# Antibody Fv design against a bacterial HicB family protein

Target, a HicB family protein (residues written without a prefix): MDNFIEYKGYIGSVEFSEEDALYYGKVQGIRSLISYEGSTAKELVADFHGAVDDYLSSCEEKGILR

Starting Fv (heavy chain H: and light chain L:, each numbered sequentially): VH: QITLKESGPTLVKPTQTLTLTCSFSGFSSLNARMHIGWIRQPPGKALEWLALITDDDSEYHTTSLKTRLTISKDTSKNQVVLTMTNMDPVDTATYYCARLRALGRGGKYALDIWGQGTTVTVSS VL: ELVLTQPPSVSAAPGQKVTISCSGSSSKVAGLAISWYQQLPGTAPKLLIYDNNKRPSGIPDRFSGSKSGTSATLGITGLQTGDEADYYCGTLDRDLNVWVFGGGTELTVL

Backbone model:
């Protein structure tokens, strides 16, 4: 049922697209639209980590704590 | 590859409702990773963003037009539909649909595929 | 709401280099990815640069992008008459999930 990954307190969904032959997902529980994808599970997790890190950097620049 | 095409009326009278359809074809589907936005361009003027529908059916509208815009999708037809109420001559423009996609590292978006555009004239 | 400001027009002779600036109204632009779009006369816009400085397949390397702080720059070297077009910068405002375009820059090749 629920394929999820976690990084620095953020939860991300995990889906597989048969049509595109890749994994993809979206960070849950935040207003910003943050999606990620990867051809392998390893690439998916790396892209998710990068997306969360970029989001956190954006929050720090605006003085917003995660 | 993936292509997008806008369709709808070319002439609309003031106060009428405009309905435009963005149809796509290729290797992707609206069920996965297809975020579709709408943009317009009045003659001789700049591009203006209108609205976005994400692959999970979330809708986001430019603030100034929020009460006039509805965006939806029909996954069985690979279509996204924009509805704009109470049309006025100032809404005369070429209307585009485009795909919003995270390119490179996630969370950093660009409009990577555009339709050819459809010109809508609003006149009595 | 976030505003991206571009010069209305630039011009240069064939073979020369031009740059087109894109200045953000908010410090949040420093953390956002800027993309650039070419709109040839009578055609739809086309993605030219994404993620500040990356080229999609098929875009020649005489097109380049950079970003410093809240300001981004599109560079075009070896200018050709076929480059005469309108150029737009754009980014996603993550707070509103609304896309923002710059006002556009008309490039004239003299």
């Amino acid at each position: 049922m629920d394929n999820f990954i976690e990084y620095k307190g953020y939860i991300g969904s995990v889906e597989f697209s048969e049509e595109d032959a890749l994994y993809y997902g979206k960070v849950q529980g935040i207003r910003s639209l943050i999606s990620y994808e990867g051809s392998t599970a390893k690439e998916l997790v790396a892209d998710f980590h990068g997306a969360v890190d970029d989001y956190l950097s954006s929050c720090e620049e605006k003085g917003i704590l995660r | 590859q993936i292509t997008l095409k806008e369709s709808g009326p070319t002439l609309v009278k003031p106060t009428q409702t405009l309905t435009l359809t963005c149809s796509f074809s290729g290797f992707s589907s609206l069920n996965a990773r297809m975020h579709i936005g709408w943009i317009r361009q009045p003659p001789g003027k700049a591009l203006e963003w209108l609205a976005l529908i994400t692959d999970d059916d979330s809708e986001y509208h430019t603030t100034s037009l929020k009460t006039r815009l509805t965006i939806s999708k029909d996954t069985s037809k690979n279509q996204v539909v924009l509805t704009m109420t109470n049309m006025d001559p100032v809404d005369t423009a070429t209307y585009y649909c485009a795909r919003l996609r995270a390119l490179g590292r996630g969370g950093k978006y660009a409009l990577d595929i555009w339709g050819q555009g459809t010109t809508v004239t609003v006149s009595s | 709401e976030l505003v991206l400001t571009q010069p209305p027009s630039v011009s240069a002779a064939p073979g020369q280099k031009v740059t087109i600036s894109c200045s953000g109204s908010s410090s949040k632009v420093a953390g956002l990815a800027i993309s650039w779009y070419q709109q040839l006369p009578g055609t739809a816009p086309k993605l030219l640069i994404y993620d500040n400085n990356k080229r999609p397949s098929g875009i020649p390397d005489r097109f380049s992008g950079s970003k410093s702080g809240t300001s981004a720059t599109l560079g075009i070297t070896g200018l050709q008459t076929g480059d005469e077009a309108d150029y737009y910068c754009g980014t996603l405002d993550r707070d509103l999930n609304v896309w923002v375009f710059g006002g556009g820059t008309e490039l004239t090749v003299l």

All structures and binding effects here are computed predictions, and none has been tested experimentally.

## H:G106R

H:G106R in CDR-H3 improved predicted binding over the starting design, and the mutant became the parent. Arginine kept glycine's backbone hydrogen bond to target D47, packed on G50 and formed a salt bridge with D54. Neighboring H:R105 switched from D54 to E43. The extra positive charge probably suited this acidic helical surface.

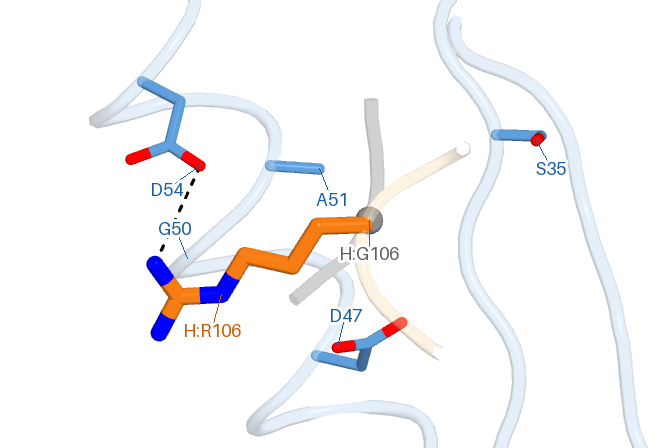
H:G106R, with the old residue in gray, the new one in orange, and target residues including D47, G50 and D54 in blue. Here and below, any dashes link polar atoms that lie close in one sampled model; the text goes by what most predictions agree on, which may be fewer bonds.

## H:H35F

Predicted binding was essentially unchanged by H:H35F in CDR-H1, so the parent stayed. Phenylalanine packed against target L33, which histidine had only grazed, and nearby loop residues settled against Y24 and K26. H:R105 lost its contacts with E37 and E43, perhaps offsetting these gains.

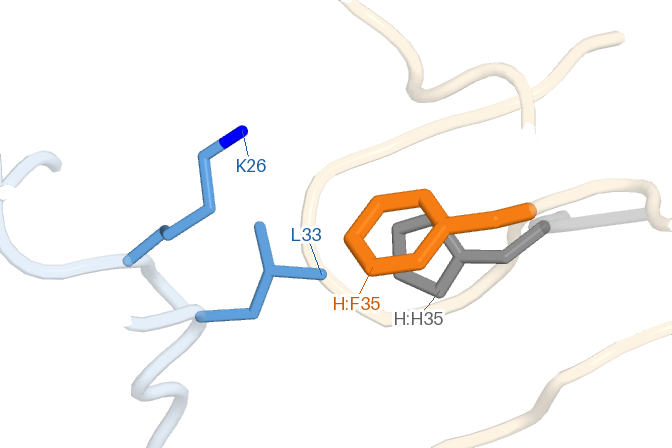
H:H35F with target K26 and L33.

## H:G107T

The CDR-H3 mutant H:G107T was predicted to bind worse and was dropped. Threonine packed on target I34, but glycine's backbone-to-backbone hydrogen bond with the strand residue S35 disappeared. Side-chain packing apparently could not replace that pairing.

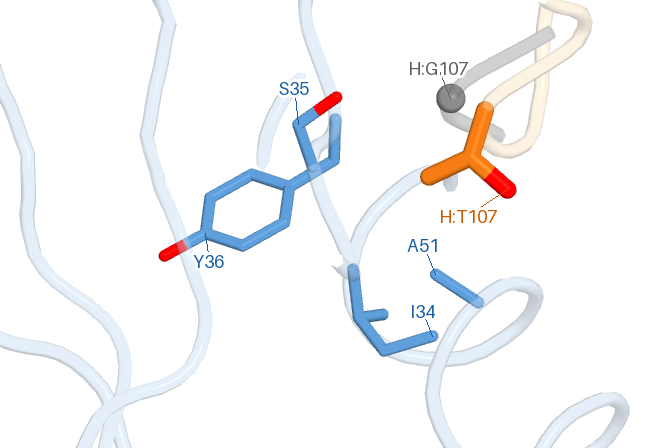
H:G107T with target I34, S35, Y36 and A51.

## L:N97F

L:N97F in CDR-L3 lowered predicted affinity and was not kept. Asparagine had hydrogen-bonded to the backbone of target R31 and L33. Phenylalanine lay against the same loop, but its ring cannot make those bonds, and new ones from L:R94 and L:D95 seemingly did not compensate.

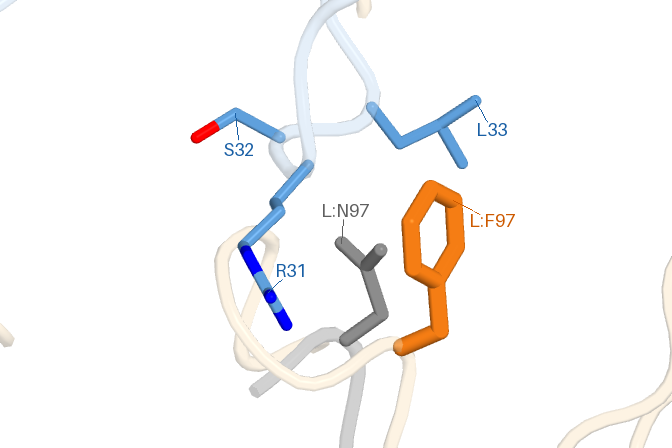
L:N97F with target R31, S32 and L33.

## H:D56P/G107Y

Combining H:D56P in CDR-H2 with H:G107Y gave a mutant that ranked lower than the parent. Proline removed a salt bridge to target K26, and neighboring H:D55 lost its own. Tyrosine traded the S35 backbone bond for packing on I34. Either mutation could have been responsible.

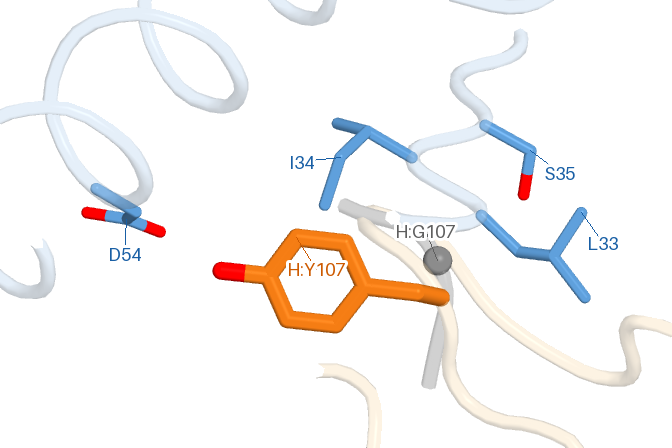
H:G107Y with target L33, I34, S35 and D54.

## H:G107Y

On its own, H:G107Y also reduced predicted binding and was discarded. The ring rested on target I34 and D54, but the backbone bond to S35 was again missing. As with threonine, the lost pairing seemed to outweigh the added surface.

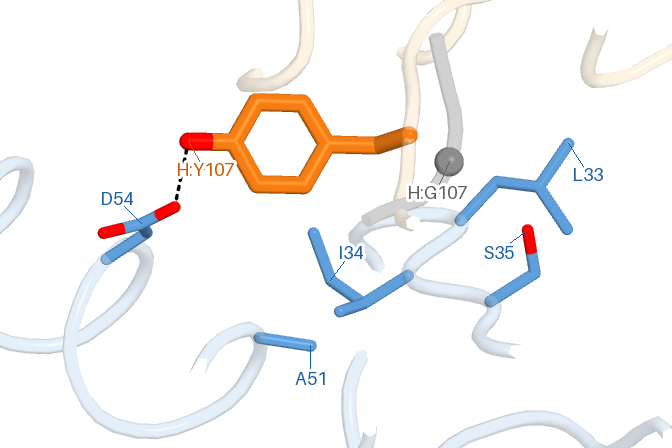
H:G107Y with target I34, S35, A51 and D54.

## H:G104P

H:G104P in CDR-H3 ranked far lower than the parent. Glycine had only brushed target E37, and the mutant could not be placed reliably on the target, so contacts did not explain the result. Proline may have prevented a loop shape that glycine allows.

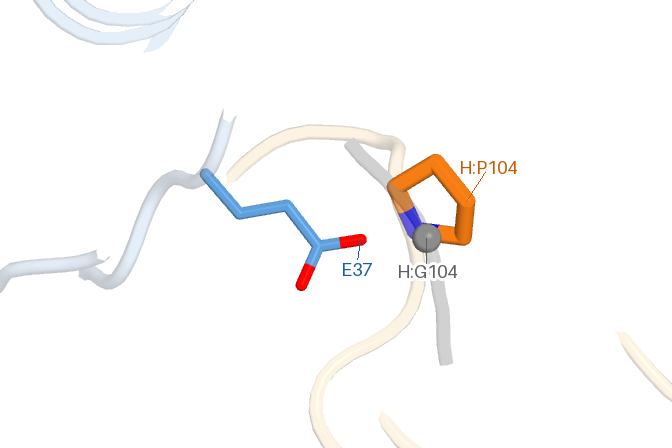
H:G104P with target E37.

## H:D55E/R101K

Predicted affinity was higher with H:D55E in CDR-H2 and H:R101K in CDR-H3, and both were carried forward. Lysine formed salt bridges with target E19 and D20, whereas arginine had reached only D20. Glutamate lost aspartate's bridge to K26 and just grazed Y24. Better pairing with the acidic loop is a plausible cause, although neither mutation was tested alone.

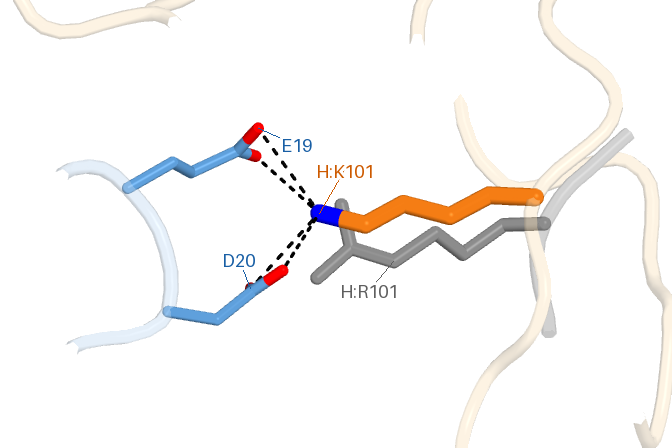
H:R101K with target E19 and D20.

## H:D56S/G104S/G107L

The mutant H:D56S/G104S/G107L was expected to be a much weaker binder and was rejected. In the parent, these positions supplied a salt bridge to target K26 and backbone hydrogen bonds to E37 and S35, respectively. No dependable bound arrangement emerged for the mutant, so the drop could not be traced to any one of them.

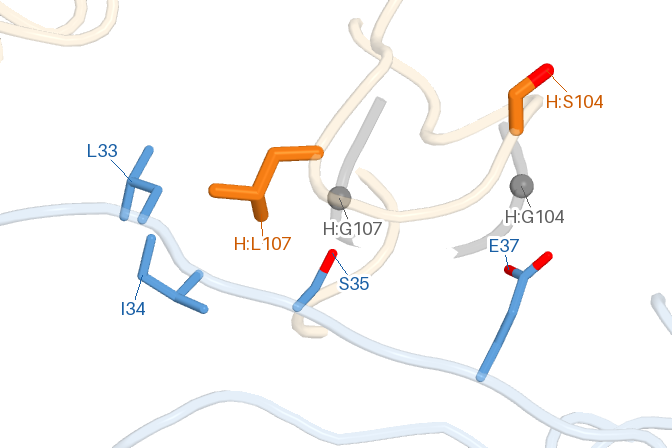
H:G104S/G107L with target L33, I34, S35 and E37.

## L:R94L

With L:R94L in CDR-L3, the design was predicted to bind better and became the parent. The backbone hydrogen bond to target S32 remained, while packing moved from I34 to L33. H:Y109 also gained a hydrogen bond to the L33 backbone. A compact nonpolar side chain probably fitted this hydrophobic spot better than a long charged one.

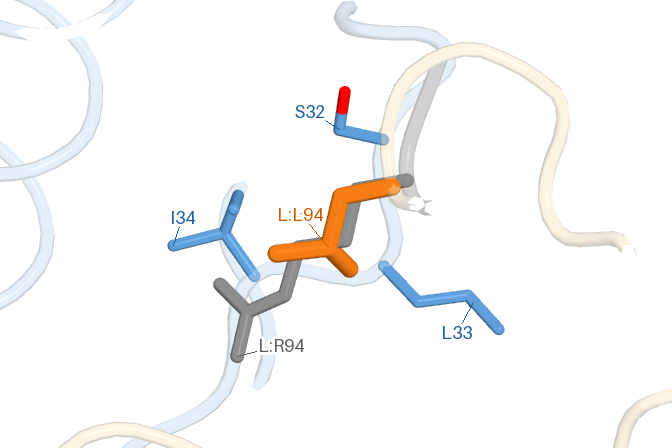
L:R94L with target S32, L33 and I34.

## H:R106Y

H:R106Y sharply reduced predicted binding, and arginine was retained. In the parent it formed salt bridges with target D47 and D54 and lay across G50 and A51. Tyrosine instead contacted I34, D54, Y55 and S58, and took over the S35 backbone bond from H:G107. These contacts apparently made a poor substitute for charge pairing along the helix.

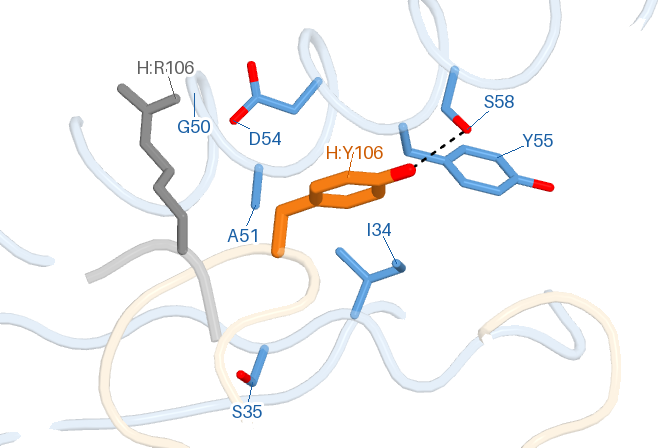
H:R106Y with target I34, S35, D54, Y55 and S58.

## H:R106T

Predicted affinity was also far below the parent's for H:R106T. Threonine preserved only the backbone hydrogen bond to target D47. Together with glycine and tyrosine, it suggested that this position benefits from both reach and positive charge.

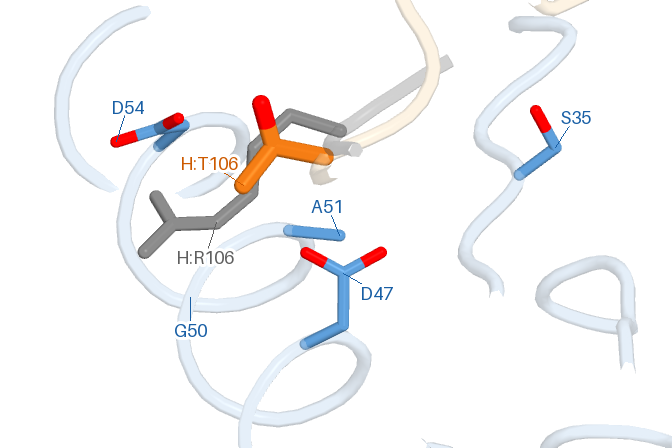
H:R106T with target D47, G50, A51 and D54.

## H:G104K/L:L94S/L:N97V

Changing both CDR3 loops with H:G104K/L:L94S/L:N97V gave a mutant that ranked far lower and was set aside. Lysine lost glycine's backbone bond to target E37 and found no lasting partner. Serine bonded to the L33 backbone but gave up leucine's packing, while valine kept packing on L33 without asparagine's hydrogen bonds. The individual costs could not be separated.

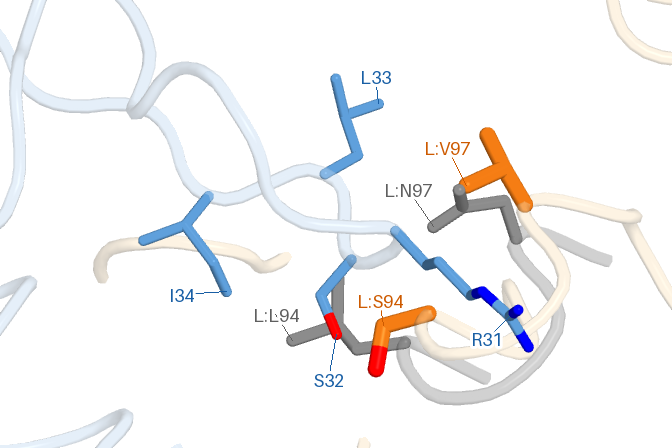
L:L94S/N97V with target R31, S32, L33 and I34.

## H:S28E/H:E55D/L:N97S

H:S28E/H:E55D/L:N97S, spanning CDR-H1, CDR-H2 and CDR-L3, was predicted to bind worse than the parent. Both heavy-chain positions had little or no target contact before or after. L:S97 kept the hydrogen bonds to target R31 and L33, but it did not pack on L33, and L:L94 no longer did either. Poorer coverage of that leucine may have contributed.

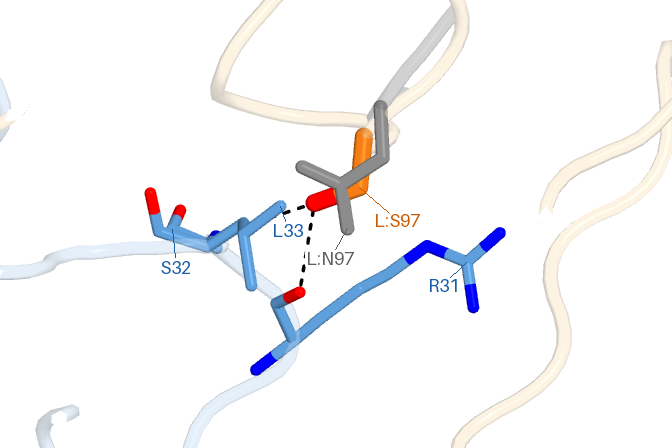
L:N97S with target R31, S32 and L33.

## H:E55S/Y60K/G107Y

Predicted binding fell steeply with H:E55S/Y60K/G107Y, and none of the mutations was kept. Neither new CDR-H2 residue held a stable target contact, so the packing of H:Y60 on R31 was lost. H:Y107 again met I34 without bonding to S35, and H:R106 lost hydrogen bonds to the helix. These losses probably added up.

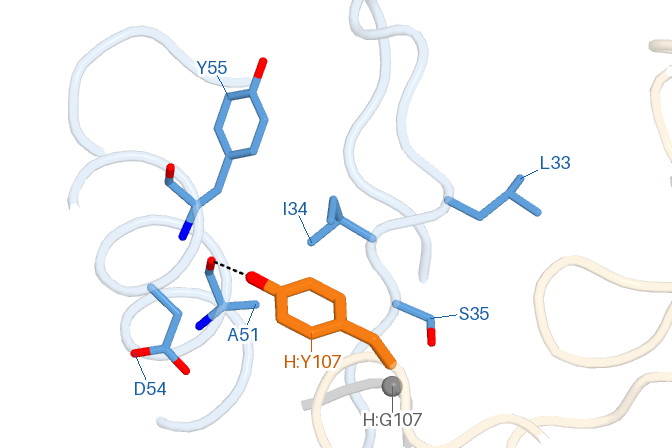
H:G107Y with target I34, S35, D54 and Y55.

## H:H35F/G107T/A110G

H:H35F/G107T/A110G improved predicted binding and was adopted. Phenylalanine packed on target K26 and L33, where histidine had made no persistent contact, and H:N31 and H:A32 engaged Y24. This time threonine packed on I34 while keeping the backbone pairing with S35 and adding a hydrogen bond to that backbone. H:R106 lost its salt bridge to D47.

In an earlier parent, H:H35F alone had been neutral and H:G107T unfavorable. Neither H:A110 nor H:G110 steadily touched the target, but glycine may have let CDR-H3 accommodate threonine. It was never tested alone, and the intervening mutations could also have mattered.

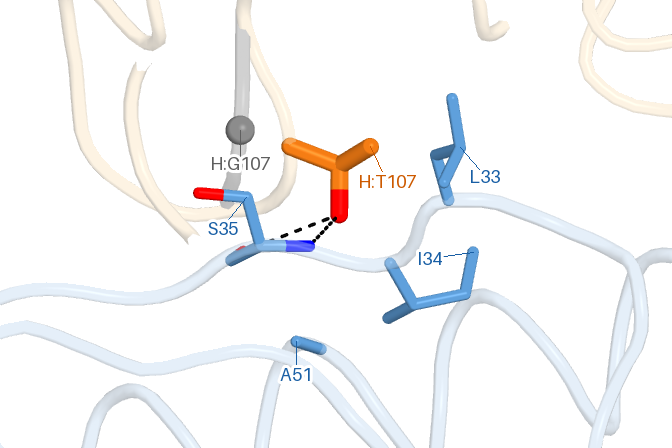
H:G107T with target L33, I34, S35 and A51.

## Final design

The best design carried H:H35F/D55E/R101K/G106R/G107T/A110G and L:R94L. It was expected to be a much stronger binder than the starting Fv, and its interface was modeled with confidence.

Final sequence: VH: QITLKESGPTLVKPTQTLTLTCSFSGFSSLNARMFIGWIRQPPGKALEWLALITEDDSEYHTTSLKTRLTISKDTSKNQVVLTMTNMDPVDTATYYCARLKALGRRTKYGLDIWGQGTTVTVSS VL: ELVLTQPPSVSAAPGQKVTISCSGSSSKVAGLAISWYQQLPGTAPKLLIYDNNKRPSGIPDRFSGSKSGTSATLGITGLQTGDEADYYCGTLDLDLNVWVFGGGTELTVL

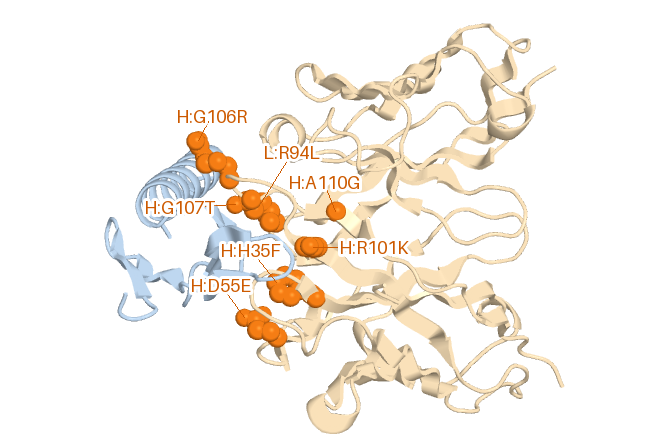
The final complex, with the target in pale blue, the binder in pale orange and side chains that differ from the start as orange spheres.

## What the predictions favor

The predictions favor positive side chains facing the target's acidic patches: H:R106 along the helix at D54, H:R105 at E43, H:K101 at E19 and D20, and H:R33 at D20 and E37. Acidic H:E55 and H:D56 complement target K26. Of these, H:R106 has the most direct support.

Heavy position 107 should preserve backbone pairing with target S35, through glycine or, in a suitable context, threonine. Around target L33, the favored arrangement combines nonpolar L:L94 and aromatic H:Y109 with L:N97, whose amide both packs and bonds to the target backbone. H:F35 and H:Y60 add aromatic packing nearby.

Changes to avoid are uncharged replacements for H:R106, bulky residues at heavy position 107, and hydrophobic packing gained at the expense of hydrogen bonds to the target backbone. H:G104 and H:D56 are also best retained, although only H:G104P tested either position in isolation.